Nanobody Variants Against an Anti-Sigma Factor Antagonist

A glycine between two helical stretches, with no side chain to shield its backbone, marked the site on this anti-sigma factor antagonist from Bacillota. Nearby lay several isoleucines, along with lysines and acidic loop residues. The structures and outcomes described here came from model predictions, not from experiments.

Target sequence: MNISSQKQGADLYIYLSGELDEYNASLVRDKVDALIDANISSERVIVNLAGVKFMDSTGIGFLIGRYKKLKRCSTPMYIQEPNLNADKILNISGIYSLIPKL

Starting nanobody sequence: QVQLVESGGGMVQPGGSLRLSCAASGFSIGTAFMSWVRRAPGKGPEWVSYIWGPGGITIYADSVKGRFTISRDNAKNTLYLQMNSLKPEDTALYYCARLAFVNGEPYQYWGQGTQVTVSS

The two are predicted to dock like this:
């Protein structure tokens, strides 16, 4: 899993590329949380999933965890560019009710 | 065969409490991704609470946070929603829902729903 970020105006974009699995989940969480902490003044955080090929329960848990963190800071979180697999899973699970798709 | 059966709905005055139950069969609730979803008259579905995986991570919609509590009893294979400080806006048909992955494909399973009516 590769992680990059870009600040665009008041928005923090976090780009995920690869797969999130049980072996890398804590490292990915720690890196993303550090990016959020370094950019706490951001008005919105957008998680871009264009590079994420497969979404499963580990991926849902990761997104929920970041949502809870950002909710404590009153910072809206959004999902961008999920593929068909990820979009289907996020839609039927009700995650978009918490973390809207842009 | 997956089955979800909700119960515990009824009529209650504003400020009252109800506890919904969802009896699950065909899978273990203790490792499942479960949610409570409500549908108010004239509105679409609203996910009000989630409990996720073996860790039991819980999430609540803003509209119910602090008033509703999701929990599960793994020994009884039963999901619960404790609803306190009920408001007329909480009137809805409440569903228990389960997200599952079968051969990498997601499936959402629903119960029949239980009616909650909050009025004077």
């Amino acid at each position: 899993m590769n992680i990059s970020s870009q600040k665009q105006g008041a928005d923090l974009y976090i780009y995920l590329s690869g797969e999130l699995d049980e072996y890398n989940a804590s490292l990915v969480r720690d890196k993303v949380d550090a990016l959020i902490d370094a950019n706490i003044s951001s008005e919105r955080v957008i998680v871009n999933l264009a590079g994420v090929k497969f979404m499963d329960s580990t991926g849902i848990g990761f997104l929920i965890g970041r949502y809870k963190k950002l909710k404590r800071c009153s910072t809206p979180m959004y999902i961008q560019e999920p593929n068909l697999n990820a979009d289907k899973i996020l839609n039927i699970s009700g995650i978009y009710s918490l973390i809207p798709k842009l | 065969q997956v089955q979800l059966v909700e119960s515990g709905g009824g009529m209650v005055q504003p400020g009252g409490s109800l506890r919904l139950s969802c009896a699950a069969s065909g899978f273990s609730i203790g490792t499942a991704f479960m949610s409570w979803v409500r549908r108010a008259p004239g509105k679409g579905p609203e996910w009000v609470s989630y409990i996720w995986g073996p860790g039991g991570i819980t999430i609540y919609a803003d509209s119910v946070k602090g008033r509703f509590t999701i929990s599960r009893d793994n020994a009884k294979n039963t999901l619960y929603l404790q609803m306190n400080s009920l408001k007329p806006e909480d009137t809805a048909l409440y569903y228990c829902a389960r997200l599952a992955f079968v051969n990498g494909e997601p499936y959402q399973y629903w119960g029949q729903g239980t009616q909650v009516t909050v009025s004077s």

That glycine was target Gly94, with residues numbered sequentially along each chain rather than by an antibody scheme. Every mutation was made in the binder, on the best design so far, called the incumbent.

In trial 1, the p.Tyr50Ile variant was predicted to engage the target about as strongly as the starting design, which stayed the incumbent. Binder Tyr50, in CDR2, had hydrogen-bonded to the backbone of target Gly94 and rested against Leu98. Isoleucine kept only the Leu98 contact, so the hydrogen bond seemed dispensable in this setting.

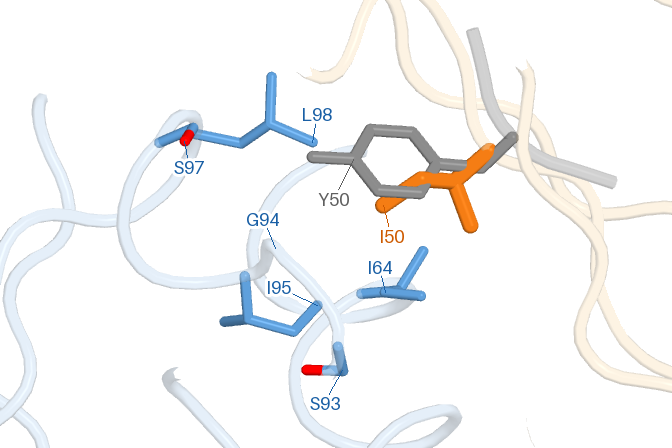
Mutation p.Tyr50Ile, with the old side chain gray, the new one orange, and target residues including Gly94 and Leu98 blue. Only one of the repeated predictions is pictured each time, with dashes for its possible hydrogen bonds; only those that persist from model to model count as bonds in the text.

In trial 2, p.Tyr50Thr with p.Trp52Ser was predicted to make a poorer binder. Binder Trp52, also in CDR2, had covered target Ser57 and Gly61, and the variant could not be placed reliably. Replacing two aromatic rings with small polar groups probably removed too much packing surface.

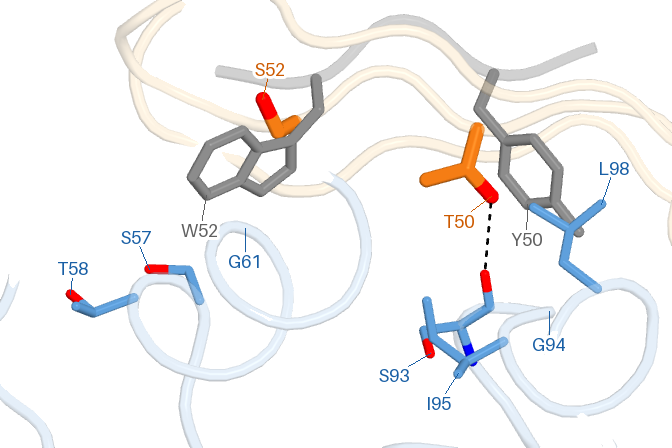
Mutations p.Tyr50Thr and p.Trp52Ser, with target Ser57, Gly61, Gly94 and Leu98.

In trial 3, p.Tyr50His with p.Gly104Arg appeared favorable to modelled binding, and both entered the incumbent. The binder shifted, and its His50 hydrogen-bonded to the target backbone at Ile92 and Ser93 instead of Gly94, while binder Trp52 and Ile57 reached target Ile64. Binder residue 104, in CDR3, made no lasting contact before or after. Neither mutation could be credited alone.

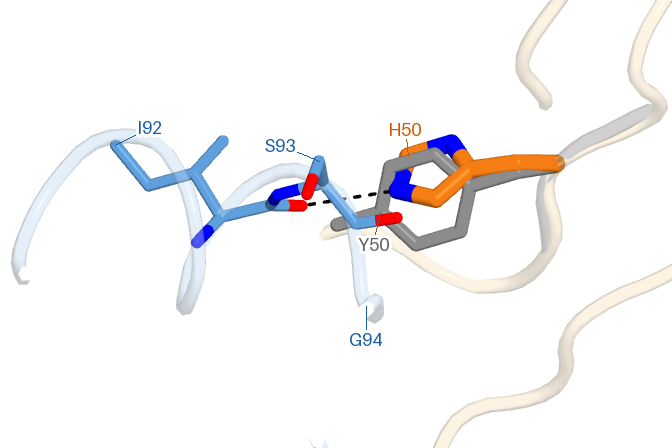
Mutation p.Tyr50His, with the old binder overlaid on the new pose, beside target Ile92, Ser93 and Gly94.

In trial 4, the p.Phe101Leu variant was computed to engage less strongly than the incumbent. In CDR3, Phe101 had lain against target Ile60, Ile89 and Ile92. Leucine gave up Ile92 and met the polar Asp56, Ser57 and Ser93, while binder Leu99 lost target Ser93. These polar neighbors may have been poor compensation for the lost packing.

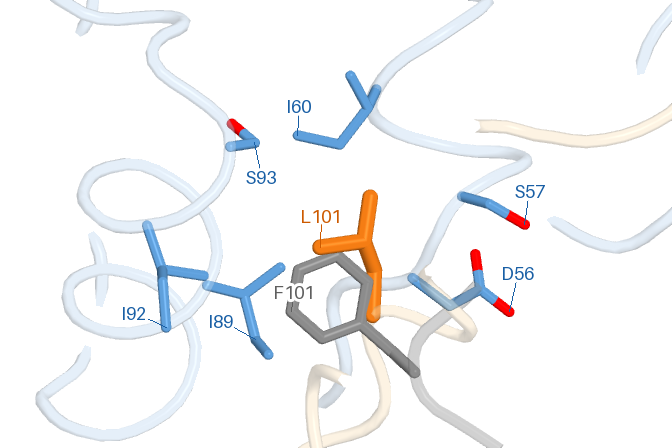
Mutation p.Phe101Leu, with target Asp56, Ile60, Ile89 and Ile92.

In trial 5, p.Tyr107Ile was predicted to leave binding essentially unchanged and was not kept. Tyr107 in CDR3 had only grazed target Ile92, and isoleucine found no regular partner. The pose shifted, with binder Trp52 and Thr58 gaining hydrogen bonds as His50 lost its bond to target Ile92, in exchanges that apparently balanced.

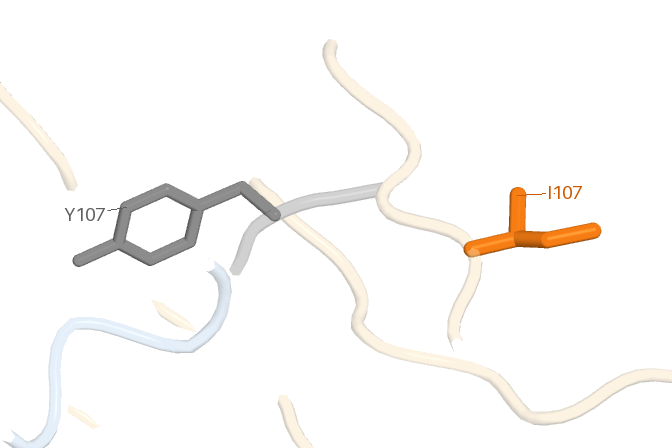
Mutation p.Tyr107Ile, with the old binder overlaid on the new pose and no target residue near enough to draw.

In trial 6, p.Pro106Leu seemed unfavorable to predicted binding. Pro106 in CDR3 had sat against target Ile92, whereas leucine met Ile89 in an altered pose. Framework Trp47 gained hydrogen bonds to target Gly94 and Ser97, but binder Trp52 and Ile57 left target Ile64. Proline restricts the backbone, so it may have held the loop in a useful shape.

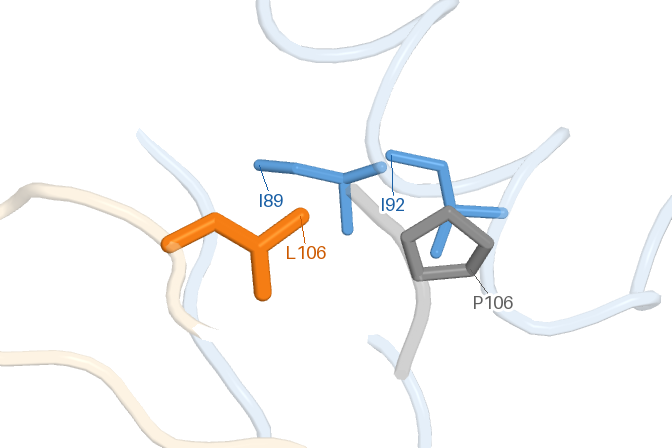
Mutation p.Pro106Leu, with the old binder overlaid on the new pose, beside target Ile89 and Ile92.

In trial 7, the p.Phe101Met variant was predicted to engage more strongly and became the incumbent. Methionine kept target Ile89 but traded Ile60 and Ile92 for the loop residues Phe54 and Asp56. As the binder moved, its Thr58 backbone bonded to target Lys68 and its Ile59 met target Ile64. A flexible, unbranched nonpolar chain perhaps fitted here better than a ring or branched leucine.

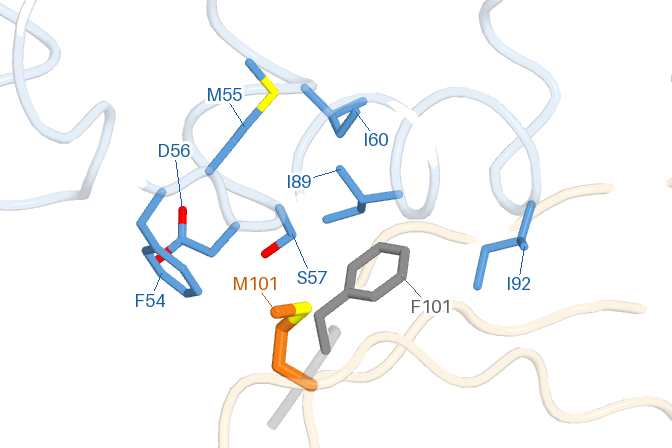
Mutation p.Phe101Met, with target Phe54, Asp56, Ile60, Ile89 and Ile92.

In trial 8, p.Met101Lys was predicted to make a far poorer binder. No dependable pose emerged. Lysine is also long and flexible, but its charge was probably costly to bury beside target Phe54 and Ile89, even with Asp56 nearby.

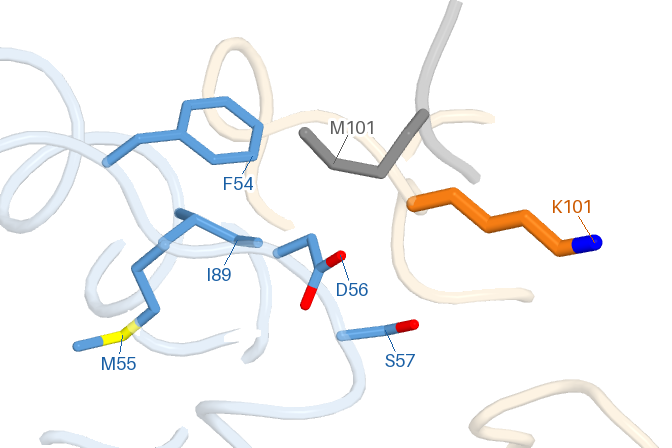
Mutation p.Met101Lys, overlaid on the earlier pose, with target Phe54, Asp56 and Ile89.

In trial 9, p.Glu105Asp with p.Pro106Val appeared highly unfavorable to computed binding. In the incumbent's CDR3, Glu105 formed a salt bridge with target Lys88, and Pro106 now nestled against target Lys88, Ile89 and Ile92. The variant's placement was uncertain. The shorter acid might have fallen short of the lysine, or valine might have reshaped the loop.

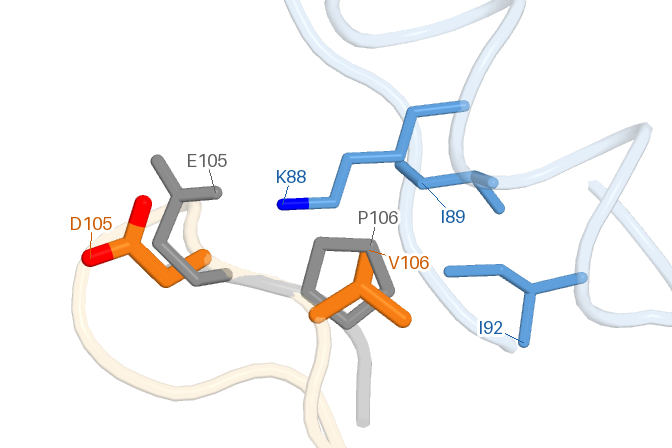
Mutations p.Glu105Asp and p.Pro106Val, with target Lys88, Ile89 and Ile92.

In trial 10, the variant with p.Arg104Gly and p.Pro106Ala was expected to engage far less strongly. In the incumbent's current pose, binder Arg104 formed a salt bridge with target Glu19 and leaned on Phe54. The variant had no convincing pose. Removing that side chain and the proline ring plausibly cost both contacts and loop rigidity.

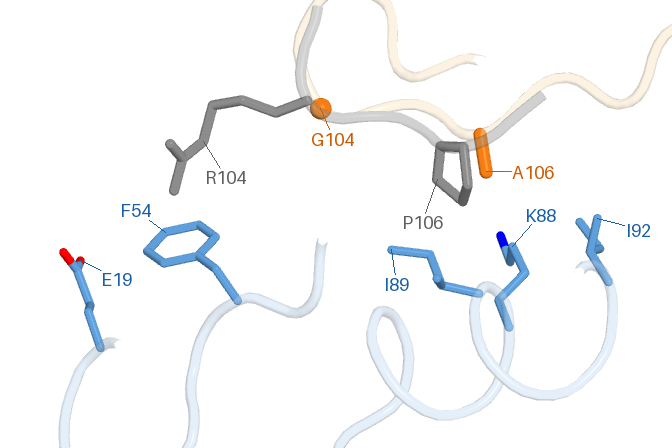
Mutations p.Arg104Gly and p.Pro106Ala, with target Glu19, Phe54, Lys88, Ile89 and Ile92.

In trial 11, p.Tyr107Trp was predicted to leave a much poorer binder. Tyrosine had merely brushed target Ile92, and tryptophan made no sustained contact. Binder Asp62 lost its salt bridge with target Lys71, but other contacts formed, so the interface did not readily explain so large a drop.

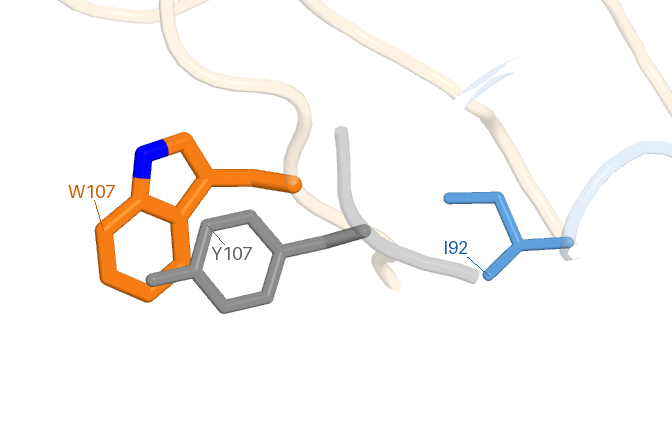
Mutation p.Tyr107Trp, with target Ile92.

In trial 12, p.Arg104Leu with p.Gln108His seemed strongly unfavorable to modelled binding. Gln108 in CDR3 had hydrogen-bonded to the backbone of target Ile92. Histidine might not have matched that geometry, and leucine could not pair with target Glu19 as arginine had. With two mutations and no trustworthy pose, the cause stayed unresolved.

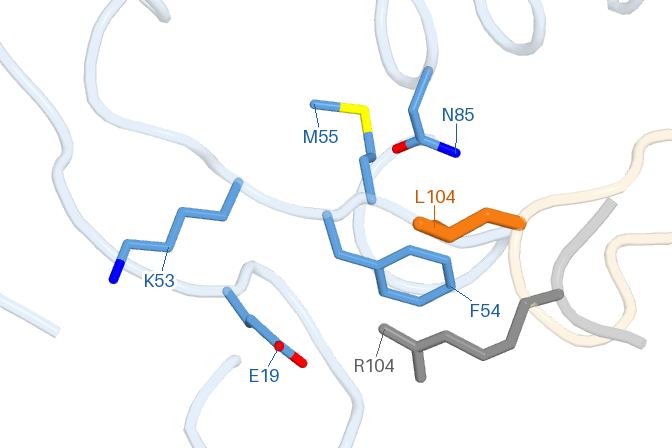
Mutation p.Arg104Leu, overlaid on the earlier pose, with target Glu19, Phe54 and Asn85.

In trial 13, the p.Pro106Tyr variant was computed to engage far less strongly than the incumbent. Proline's fit against target Lys88, Ile89 and Ile92 gave way to an ill-defined complex. Together with the leucine variant, this suggested that proline's compact, constrained ring mattered more than added nonpolar surface.

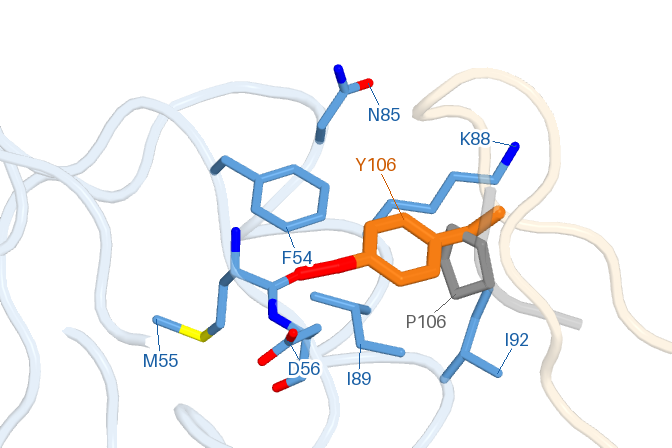
Mutation p.Pro106Tyr, with target Phe54, Lys88, Ile89 and Ile92.

In trial 14, p.Leu99Phe with p.Arg104Gln was predicted to weaken the binder. Leu99 in CDR3 had touched target Ile89 and Ile92, while phenylalanine met Ile60, Ile92 and Ser93 in a shifted pose. Glutamine retained neither of arginine's partners, target Glu19 and Phe54. Either the added bulk or the missing salt bridge could have been responsible.

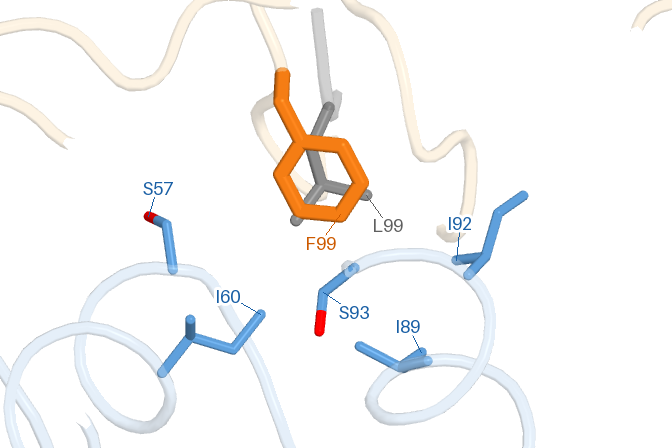
Mutation p.Leu99Phe, with target Ile60, Ile89, Ile92 and Ser93.

In trial 15, p.Ile57His with p.Ile59Leu seemed inconsequential for predicted binding, and the incumbent stood. In CDR2, histidine lost isoleucine's contact with target Lys68, while Leu59 kept target Ile64, Lys68 and Leu98 but not Tyr67. New packing by binder Trp52 and Leu99 may have offset these losses.

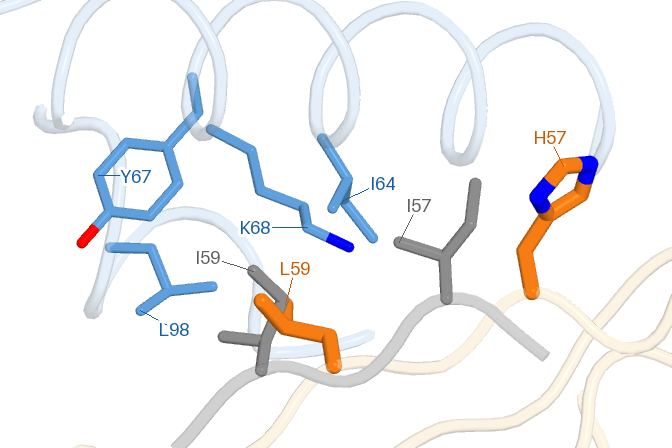
Mutations p.Ile57His and p.Ile59Leu, with target Ile64, Tyr67, Lys68 and Leu98.

In trial 16, the variant with p.Ile57Asp and p.Tyr107Lys was predicted to engage more strongly, and both were carried forward. Binder Asp57 gave up the contact with target Lys68, and binder Lys107, like tyrosine, only skimmed target Ile92. Elsewhere, binder Trp47 exchanged packing against target Ser93 for Leu98 and bonded to Ser97, while binder Trp52 reached target Ile64. The mutated residues' own contacts did not explain the gain.

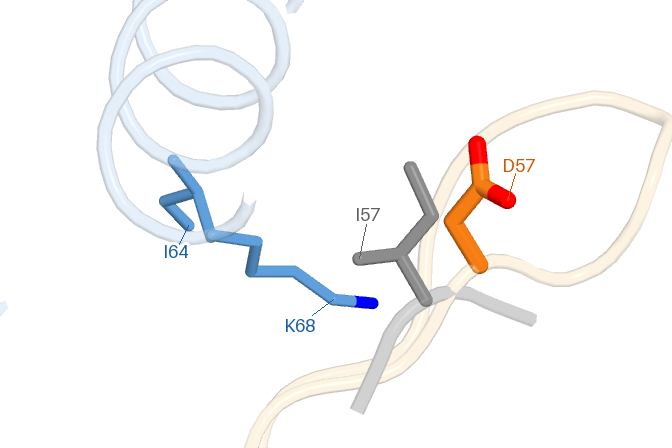
Mutation p.Ile57Asp, with target Ile64 and Lys68.

In trial 17, p.His50Tyr was predicted to make a better binder and was kept. Histidine had hydrogen-bonded to the backbone of target Ser93. Tyrosine bonded to the backbone at both Ser93 and Gly94 and lay against target Ile95 and Leu98, while binder Trp47 returned to target Ser93. Since isoleucine had earlier matched tyrosine, nonpolar contact with Leu98 may have mattered as much as the added bond.

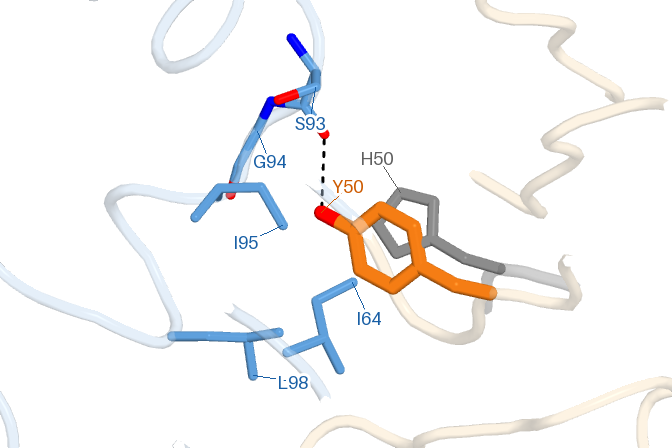
Mutation p.His50Tyr, with target Ser93, Gly94, Ile95 and Leu98.

This variant ranked best overall, with predicted binding far better than that of the start. It differed from the start by p.Ile57Asp, p.Phe101Met, p.Gly104Arg and p.Tyr107Lys.

Final nanobody sequence: QVQLVESGGGMVQPGGSLRLSCAASGFSIGTAFMSWVRRAPGKGPEWVSYIWGPGGDTIYADSVKGRFTISRDNAKNTLYLQMNSLKPEDTALYYCARLAMVNREPKQYWGQGTQVTVSS

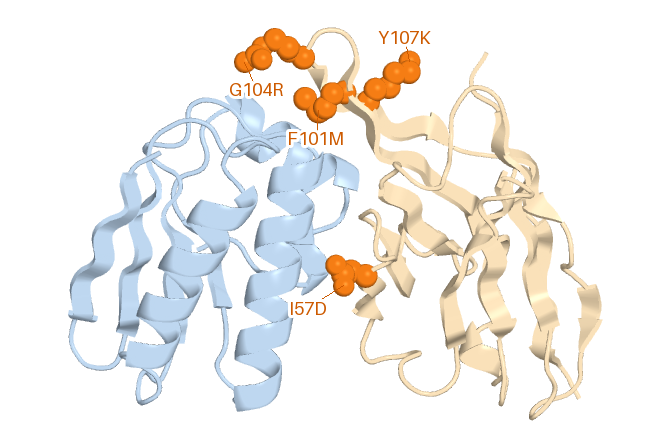
The final complex, with the target pale blue, the binder pale orange, and side chains that differ from the start as orange spheres.

The predictions favored a binder that covered the target's nonpolar helical surface and hydrogen-bonded to its backbone from Ile92 to Gly94. Binder Trp47, Tyr50 and Gln108 supplied those bonds, while binder Phe33, Trp52 and an aliphatic residue at 59 covered the helix around target Ile64. In CDR3, the clearest preferences were for flexible, uncharged methionine at 101 and proline at 106, with Leu99 packing alongside. Binder Asp62, Arg104 and Glu105 complemented target Lys71, Glu19 and Lys88, respectively, although no trial isolated these salt bridges.

The predictions disfavored lysine or leucine at binder position 101, tryptophan at 107, and shrinking both aromatics at 50 and 52. Every variant that replaced Pro106 or Arg104 also fared worse, though arginine was never replaced alone. Aspartate at 57 and lysine at 107 were favored as a pair despite making little direct contact with the target.